# Nanobody variants against a Mucilaginibacter MmcQ/YjbR family DNA-binding protein

Target sequence: MHTNTLIYLQYIRDIISAMPGTREGICYGTEGFYVQKKLLARMKEDGETLVIHTKTRETWMDIDPETFFITDHYLNSDYILVTLARVQPEDLKKLLGDAWLARAPKTLLKQYLG

Starting nanobody, numbered sequentially along the chain: QVQLQESGGGLVQAGGSLRLSCAASGSLFSVDVQGWYRQAPGKEREFVAGITSDGDLLYADSVKGRFTISRDNAKNTVYLQMNSLKPEDTAVYYCAVINFLPVILSGTRGKRYVYWGQGTQVTVSS

A model of the two together, with the target as the first chain:
């Protein structure tokens, strides 16, 4: 385990836990972050790359392809890979918040809207 | 800044229909939901219908099946088609643009940031 992995996980956990209906679990042997039943993000086995659900990955990859990228496994999916050592805190917050908005069930959204 | 221009309110008999429009201008960055709220005399403002940034449609249970929300992205305009109107639908209807993720992420749980239009009166007579 890389020396920074625990720091990354706690930072991600702090962001995720602020959003309604979220939980943490194990996803393929590593930490996964969910809204109810839907995956928002998961840690890669290297402990340095986060996989995040996004519908705007081309925009992120155009901004900074060294930080925001995909591999062939993710080509036909709505996920982006993020290098945690490089990502700016505000960009990570936006990605995680957008993932929550995209995956939160309609009943949860309506309850929060009031 | 965001400016919201509402139109289409008025007086209609029960069972009738109205169509509300809300044209948005200015900066619309980071909009999470566009939609409508309403406030009847002596009551709190309540959510009616909304469209998320991903295009999902949300309705309050009291209007589901009777009201339809839609959006014209080219005109930045949101519409509320109100059918089978009841006297209980009488209220001031407010167009709203909602950003709640920044408030959530800052730790101000349960709060949301809303830009409001001026409101348009809908009156349904029996």
């Amino acid at each position: 385990m890389h020396t920074n992995t625990l720091i990354y996980l706690q930072y991600i956990r702090d962001i995720i836990s602020a959003m309604p209906g979220t939980r943490e679990g194990i996803c393929y042997g590593t930490e996964g972050f969910y809204v109810q039943k839907k995956l928002l993000a998961r840690m890669k086995e290297d402990g340095e790359t986060l996989v995040i659900h996004t519908k705007t990955r081309e925009t992120w990859m155009d901004i900074d392809p060294e930080t925001f990228f995909i591999t062939d496994h993710y080509l036909n999916s709505d996920y982006i890979l993020v290098t945690l050592a490089r990502v700016q805190p505000e960009d990570l917050k936006k990605l995680l918040g957008d993932a929550w908005l995209a995956r939160a069930p309609k009943t949860l959204l309506k309850q929060y809207l009031g | 800044q965001v400016q919201l221009q509402e139109s289409g309110g008025g007086l209609v008999q029960a069972g009738g229909s109205l169509r509300l429009s809300c044209a948005a201008s200015g900066s619309l960055f980071s909009v999470d939901v566009q939609g409508w709220y309403r406030q009847a005399p002596g009551k709190e403002r309540e959510f009616v219908a909304g469209i998320t940034s991903d295009g999902d449609l949300l309705y309050a249970d009291s209007v589901k099946g009777r009201f339809t929300i839609s959006r014209d992205n080219a005109k930045n305009t949101v519409y509320l088609q109100m059918n089978s109107l009841k006297p209980e639908d009488t209220a001031v209807y407010y167009c709203a643009v909602i950003n709640f993720l920044p408030v959530i992420l800052s730790g101000t749980r349960g709060k949301r940031y809303v830009y409001w239009g001026q409101g348009t009166q809908v009156t349904v007579s029996s």

All structures and outcomes here are computed predictions, with no binding measurements behind them.

## Y59→W + F100→W

The starting nanobody is the first template, the running best against which a variant is judged. Its Y59 (CDR2) makes a backbone hydrogen bond to target K110, and its F100 (CDR3) rests against target W100, L101 and Y112.

The variant is inferior by the score and is dropped. No reliable binding pose emerges. Either indole may be too bulky, but the mutations cannot be separated.

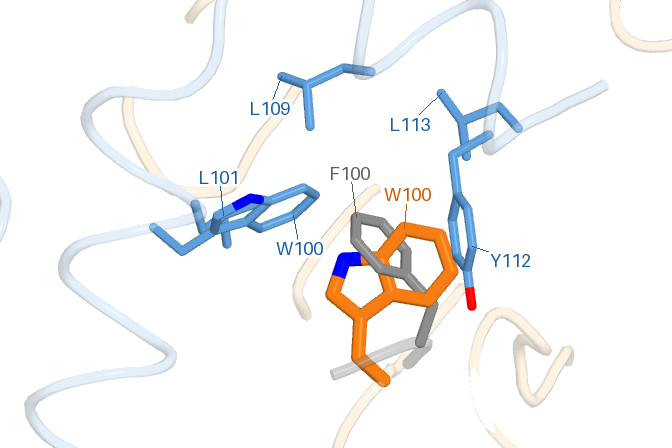
F100→W overlaid on the template's pose near target W100, L101 and Y112, with the old side chain gray, the new one orange and target residues blue. The close-ups each come from a single predicted structure, whose polar contacts are dashed; the description keeps to bonds found in a majority of the models.

## V31→P + D32→N + Y113→D

In CDR1, binder D32 lies against target L101. Binder V31 and Y113 (CDR3) have no persistent contacts.

By the score this combination is superior, and it becomes the template. The pose shifts: P31 grazes target K94, N32 only brushes target L101, and binder S53 gains a hydrogen bond to target D98, which binder D54 also approaches. Proline may stiffen CDR1, and a neutral amide may sit better beside leucine, though no mutation can be credited alone.

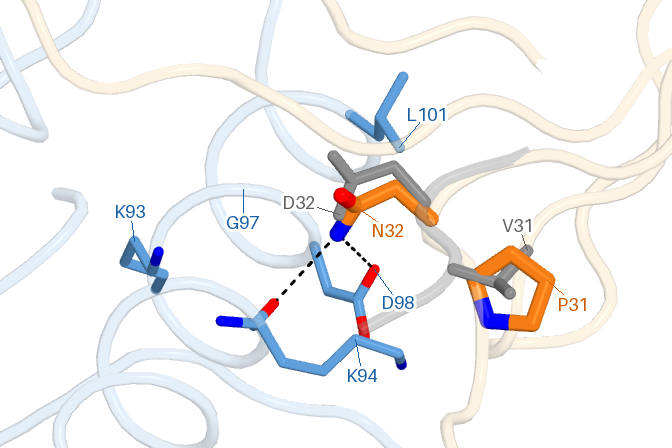
V31→P and D32→N near target K94, D98 and L101, with the old binder overlaid on the new pose.

## S53→D

Binder S53, in CDR2, hydrogen-bonds to target D98.

The mutation proves inferior by the score and is discarded. D53 touches target L101 but puts its negative charge beside D98. The pose moves, and binder D56 loses a salt bridge to target K55. Trading a hydrogen bond for repulsion is the likely cost.

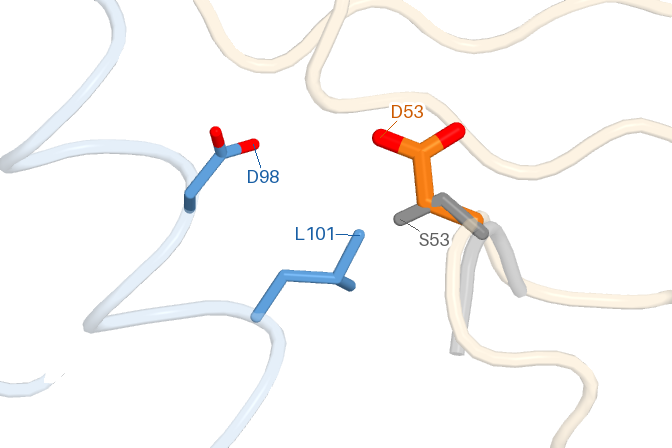
S53→D beside target D98 and L101, with the old binder overlaid on the new pose.

## T52→W

Binder T52, also in CDR2, sits against target L101.

Tryptophan is far inferior by the score, so threonine stays. The model finds no dependable pose, which suggests that the space against this target helix cannot take a large ring.

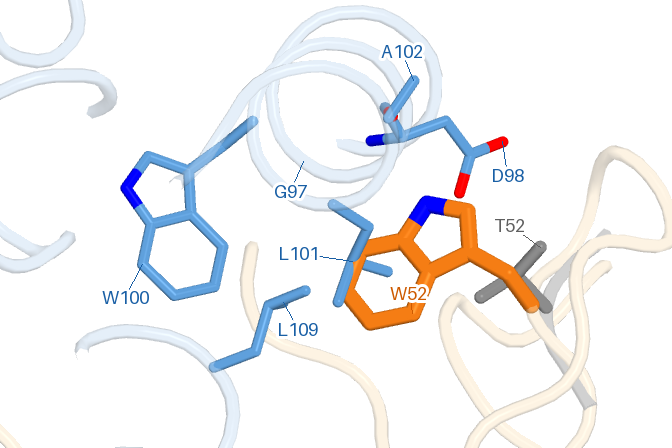
T52→W overlaid on the template's pose near target D98, L101 and A102.

## V33→Y + R109→H + R112→Y

Binder V33 (CDR1) contacts target L101. In CDR3, R109 grazes target A18, while R112 leans on target Y112 and hydrogen-bonds to its backbone.

The score rates this variant far inferior, and it is set aside. Its placement on the target is uncertain. Crowding at position 33 or removal of the arginine hydrogen bond could be responsible.

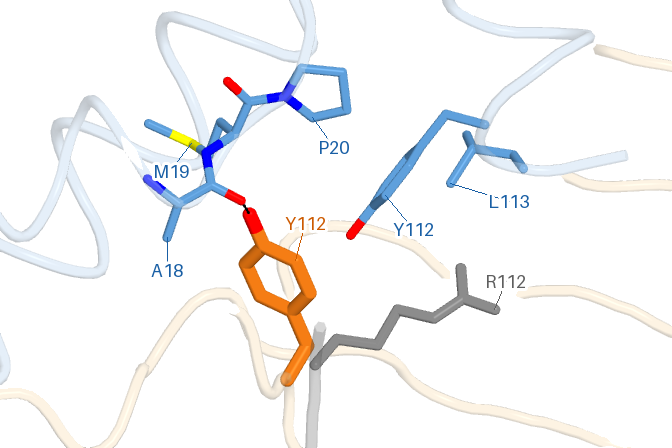
R112→Y on the binder, near target M19, Y112 and L113.

## S53→K + L58→M + S106→I

Binder S53 bonds to target D98, L58 (CDR2) lightly touches target L109 and L113, and S106 (CDR3) has no regular partner.

This set is far inferior by the score, leaving the template unchanged. No trustworthy pose is found. Lysine could in principle pair with D98 but may be too long here; the other mutations leave the cause open.

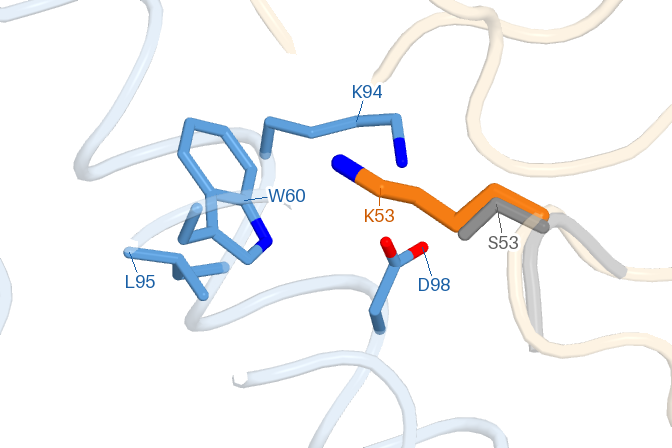
S53→K overlaid on the template's pose near target W60, K94 and D98.

## D54→S + R109→L

Binder D54 (CDR2) touches target K55 but also lies near the negative charge of target D98. Binder R109 just reaches target A18.

The pair is superior by the score and forms the new template. S54 settles against target A102 and binder L109 against target Y112, while binder R112 loses its contacts with that tyrosine. Relief of repulsion and new hydrophobic packing are both plausible contributors.

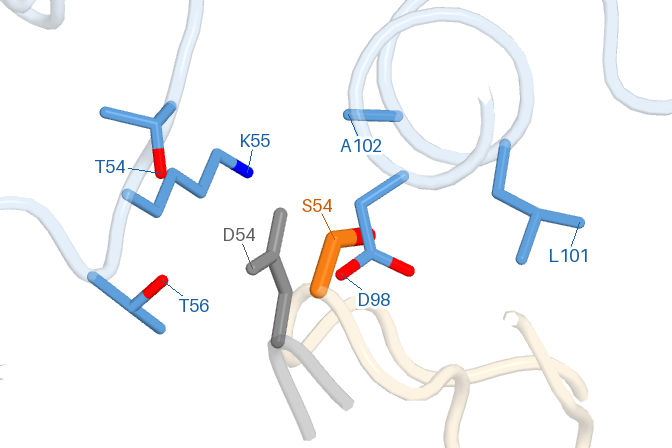
D54→S near target K55, D98 and A102.

## P102→L

Binder P102, in CDR3, has no lasting contact with the target.

Leucine comes out inferior by the score and is not kept. It makes no steady contact either, so the interface offers no explanation. Proline may help hold the loop's shape.

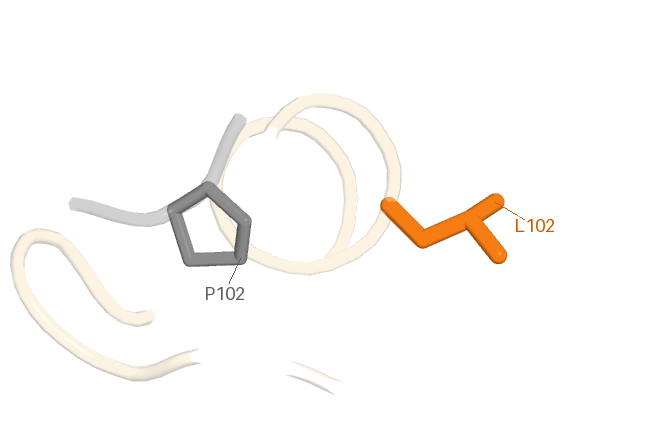
P102→L with the old binder overlaid on the new pose and no target residue close enough to draw.

## S30→D

Binder S30, in CDR1, skims target K94.

By the score, aspartate is far inferior, and serine remains. D30 does lie against K94, but the pose shifts, separating binder P31 from target G97 and binder V103 from target Y112. An attractive charge pairing apparently does not make up for the rearrangement.

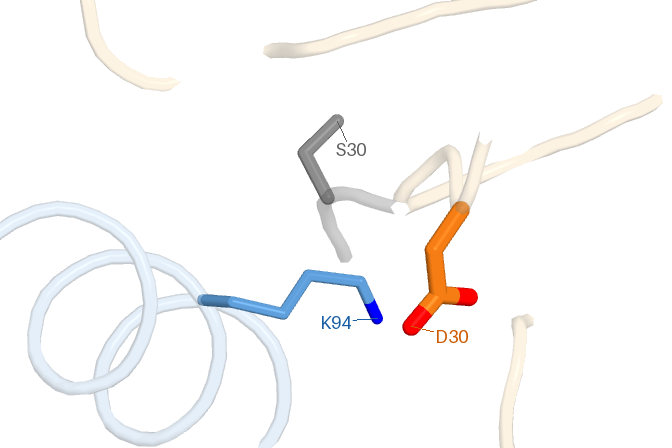
S30→D beside target K94, with the old binder overlaid on the new pose.

## G107→D

The backbone of binder G107, in CDR3, hydrogen-bonds to target Y112.

This variant is inferior by the score and goes no further. D107 has no stable contact. In the altered pose, binder V103 leaves target Y112, and binder I104 leaves target M19 and G97. Glycine may permit a backbone turn that positions these hydrophobic residues.

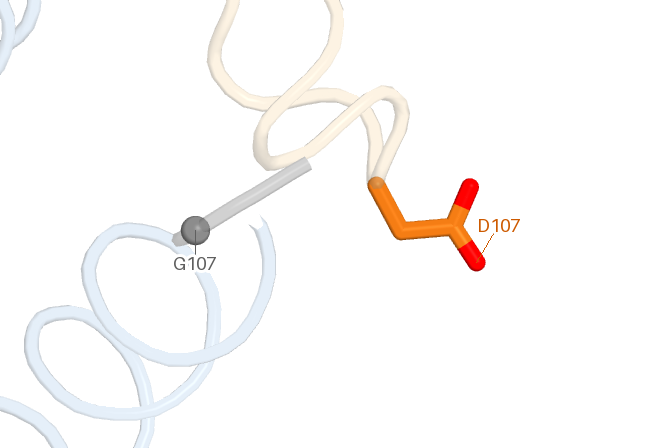
G107→D with the old binder overlaid on the new pose and no target residue close enough to draw.

## F100→M

Binder F100 contacts target W100, L101, Y112 and L113.

Methionine is superior by the score and enters the template. Of those partners, M100 keeps only target L101, so the extent of contact does not explain the gain. A slimmer, flexible side chain may fit this hydrophobic patch with less strain than a ring.

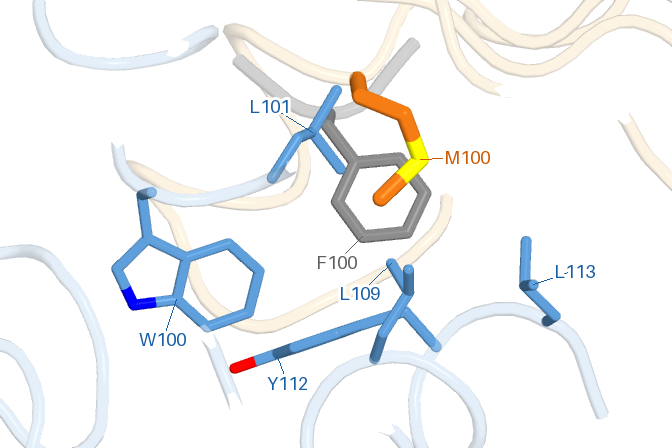
F100→M among target W100, L101, Y112 and L113.

## P31→V + M100→F + L109→R

These mutations restore starting residues. Binder P31 rests on target K94, G97 and D98, M100 on target L101, and binder L109 glances off target Y112.

The reversion is far inferior by the score and is abandoned. V31 forms a backbone hydrogen bond to target K94, F100 spreads across the patch around target W100, and R109 meets target S17. The pose moves, and CDR2 loses contacts with target A102, K106 and K110. The ring may again fit poorly, though the loss belongs to the whole set.

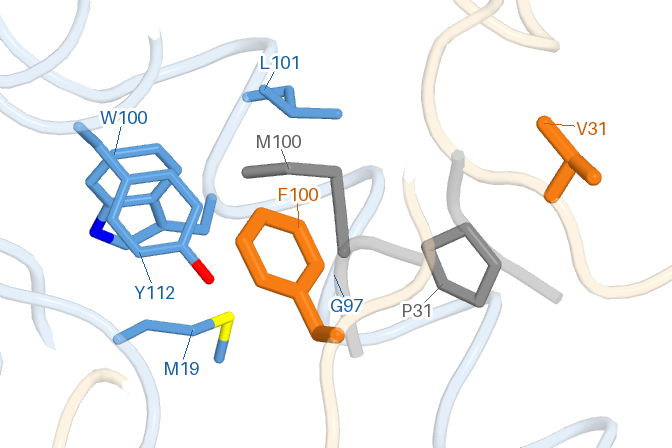
M100→F and P31→V near target G97, W100, L101 and Y112, with the old binder overlaid on the new pose.

## N99→D

Binder N99, in CDR3, makes no consistent target contact.

The score ranks aspartate superior, and it joins the template. D99 also stays off the target, but nearby packing changes: binder M100 reaches target L113, binder L109 presses on target Y112, and binder L105 trades target M19 for K93. The benefit is probably indirect, perhaps through loop shape or overall charge.

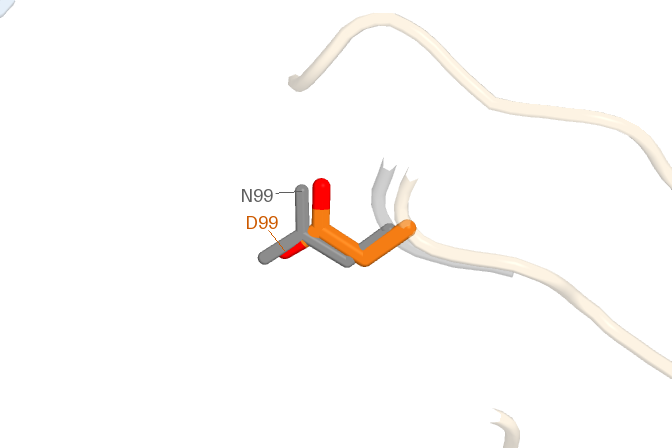
N99→D with no target residue close enough to draw.

## P102→L + S106→T + L109→I

In CDR3, binder P102 is clear of the target, S106 brushes target A18, and L109 lies against target Y112.

Together these are far inferior by the score, and the template stands. L102 and T106 lack steady contacts, I109 only skims target Y112 and L113, and binder Y37 and M100 stop packing against L113. P102→L was unfavorable alone and may account for part of the loss.

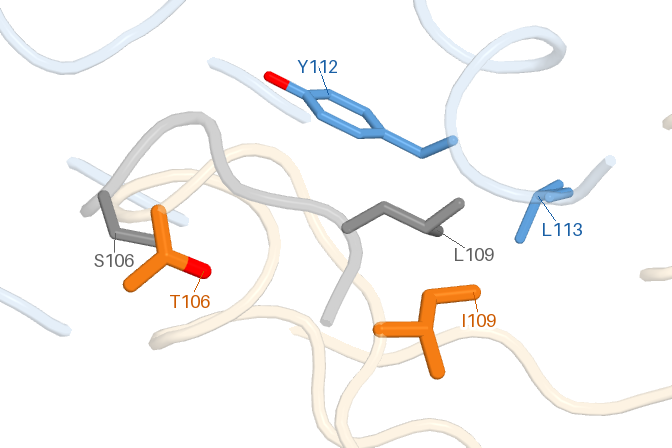
L109→I and S106→T with target Y112 and L113, and the old binder overlaid on the new pose.

## L101→N + L109→I

Binder L101 (CDR3) lies against target K94, and binder L109 against target Y112.

The result is far inferior by the score and is not adopted. I109 keeps the tyrosine contact, whereas N101 loses its hold on the target. Binder F29 moves from target T59 and I63 toward K94. Asparagine may be a poor substitute for leucine against lysine's hydrocarbon stem, although this pair does not isolate it.

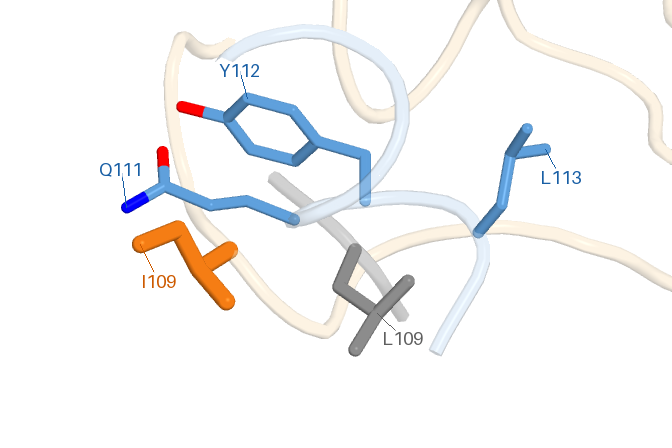
L109→I near target Q111, Y112 and L113.

## S30→G + Q34→E

In CDR1, binder S30 now grazes target D98, and Q34 has no steady partner.

The variant is about level with the template by the score, so neither mutation is retained. G30 still grazes D98, and E34 stays off the target. Position 30 seems to tolerate a small neutral residue, at least in this pairing.

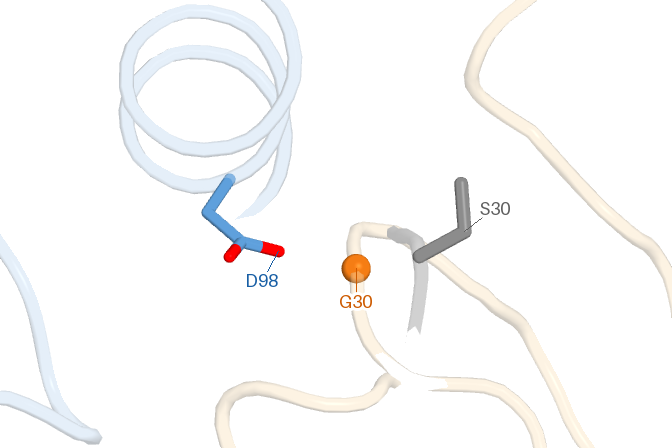
S30→G beside target D98.

## L109→I

Binder L109 rests against target Y112.

By the score, isoleucine is roughly equivalent, and the template keeps leucine. I109 preserves the contact, although binder Y37 no longer packs against target L113. Either aliphatic residue appears to serve, which points to L101→N as the main liability in their earlier pairing.

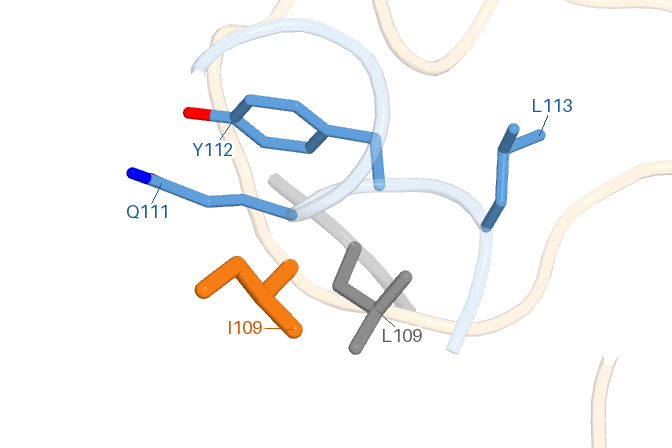
L109→I with target Q111, Y112 and L113.

## The best design and what the target favors

The best design carries V31→P + D32→N + D54→S + N99→D + F100→M + R109→L + Y113→D. It is far superior to the start by the score, and its interface is predicted with confidence.

Final sequence: QVQLQESGGGLVQAGGSLRLSCAASGSLFSPNVQGWYRQAPGKEREFVAGITSSGDLLYADSVKGRFTISRDNAKNTVYLQMNSLKPEDTAVYYCAVIDMLPVILSGTLGKRDVYWGQGTQVTVSS

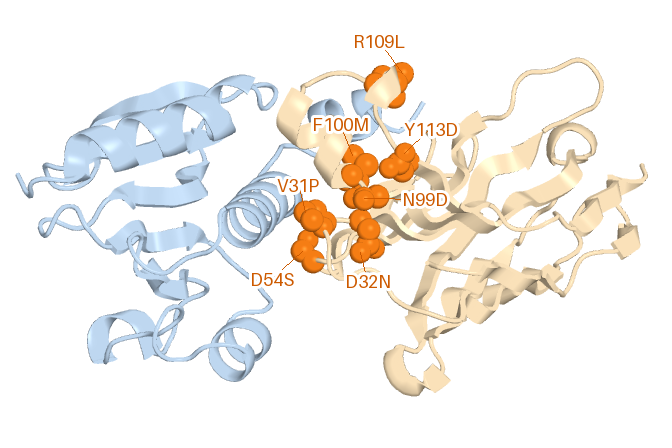
The whole final complex, with the target pale blue, the binder pale orange and side chains that differ from the start as orange spheres.

The predictions favor hydrophobic cover for the target's C-terminal end. Binder V33, Y37, F47 and M100 surround target L113, and binder Y37 and R112 hydrogen-bond to its backbone. Binder V103 and L109 cover target Y112. Methionine is preferred to phenylalanine at binder position 100, while leucine or isoleucine suits position 109.

Along the helix from target K93 to A102, they favor aliphatic CDR3 residues and compact side chains from CDR1 and CDR2. Binder L105 meets target K93, binder L101 meets K94, and I104 covers target M19, G97 and W100. Binder P31 sits on target G97 and D98, T52 on target L101, and S54 on target K55 and A102. Small neutral residues appear best at binder positions 53 and 54, near the acidic D98.

At the edges, binder F29 covers target T59, W60 and I63, and L58 lies on target K106 and L109. Target K110 takes a salt bridge from binder D61 and a hydrogen bond from the Y59 backbone.

The predictions disfavor aspartate at binder positions 30, 53 and 107, tryptophan at 52, leucine in place of P102, and probably asparagine at 101. They favor aspartate at 99 even without a target contact, so residues that may shape CDR3 deserve attention alongside those that touch the target.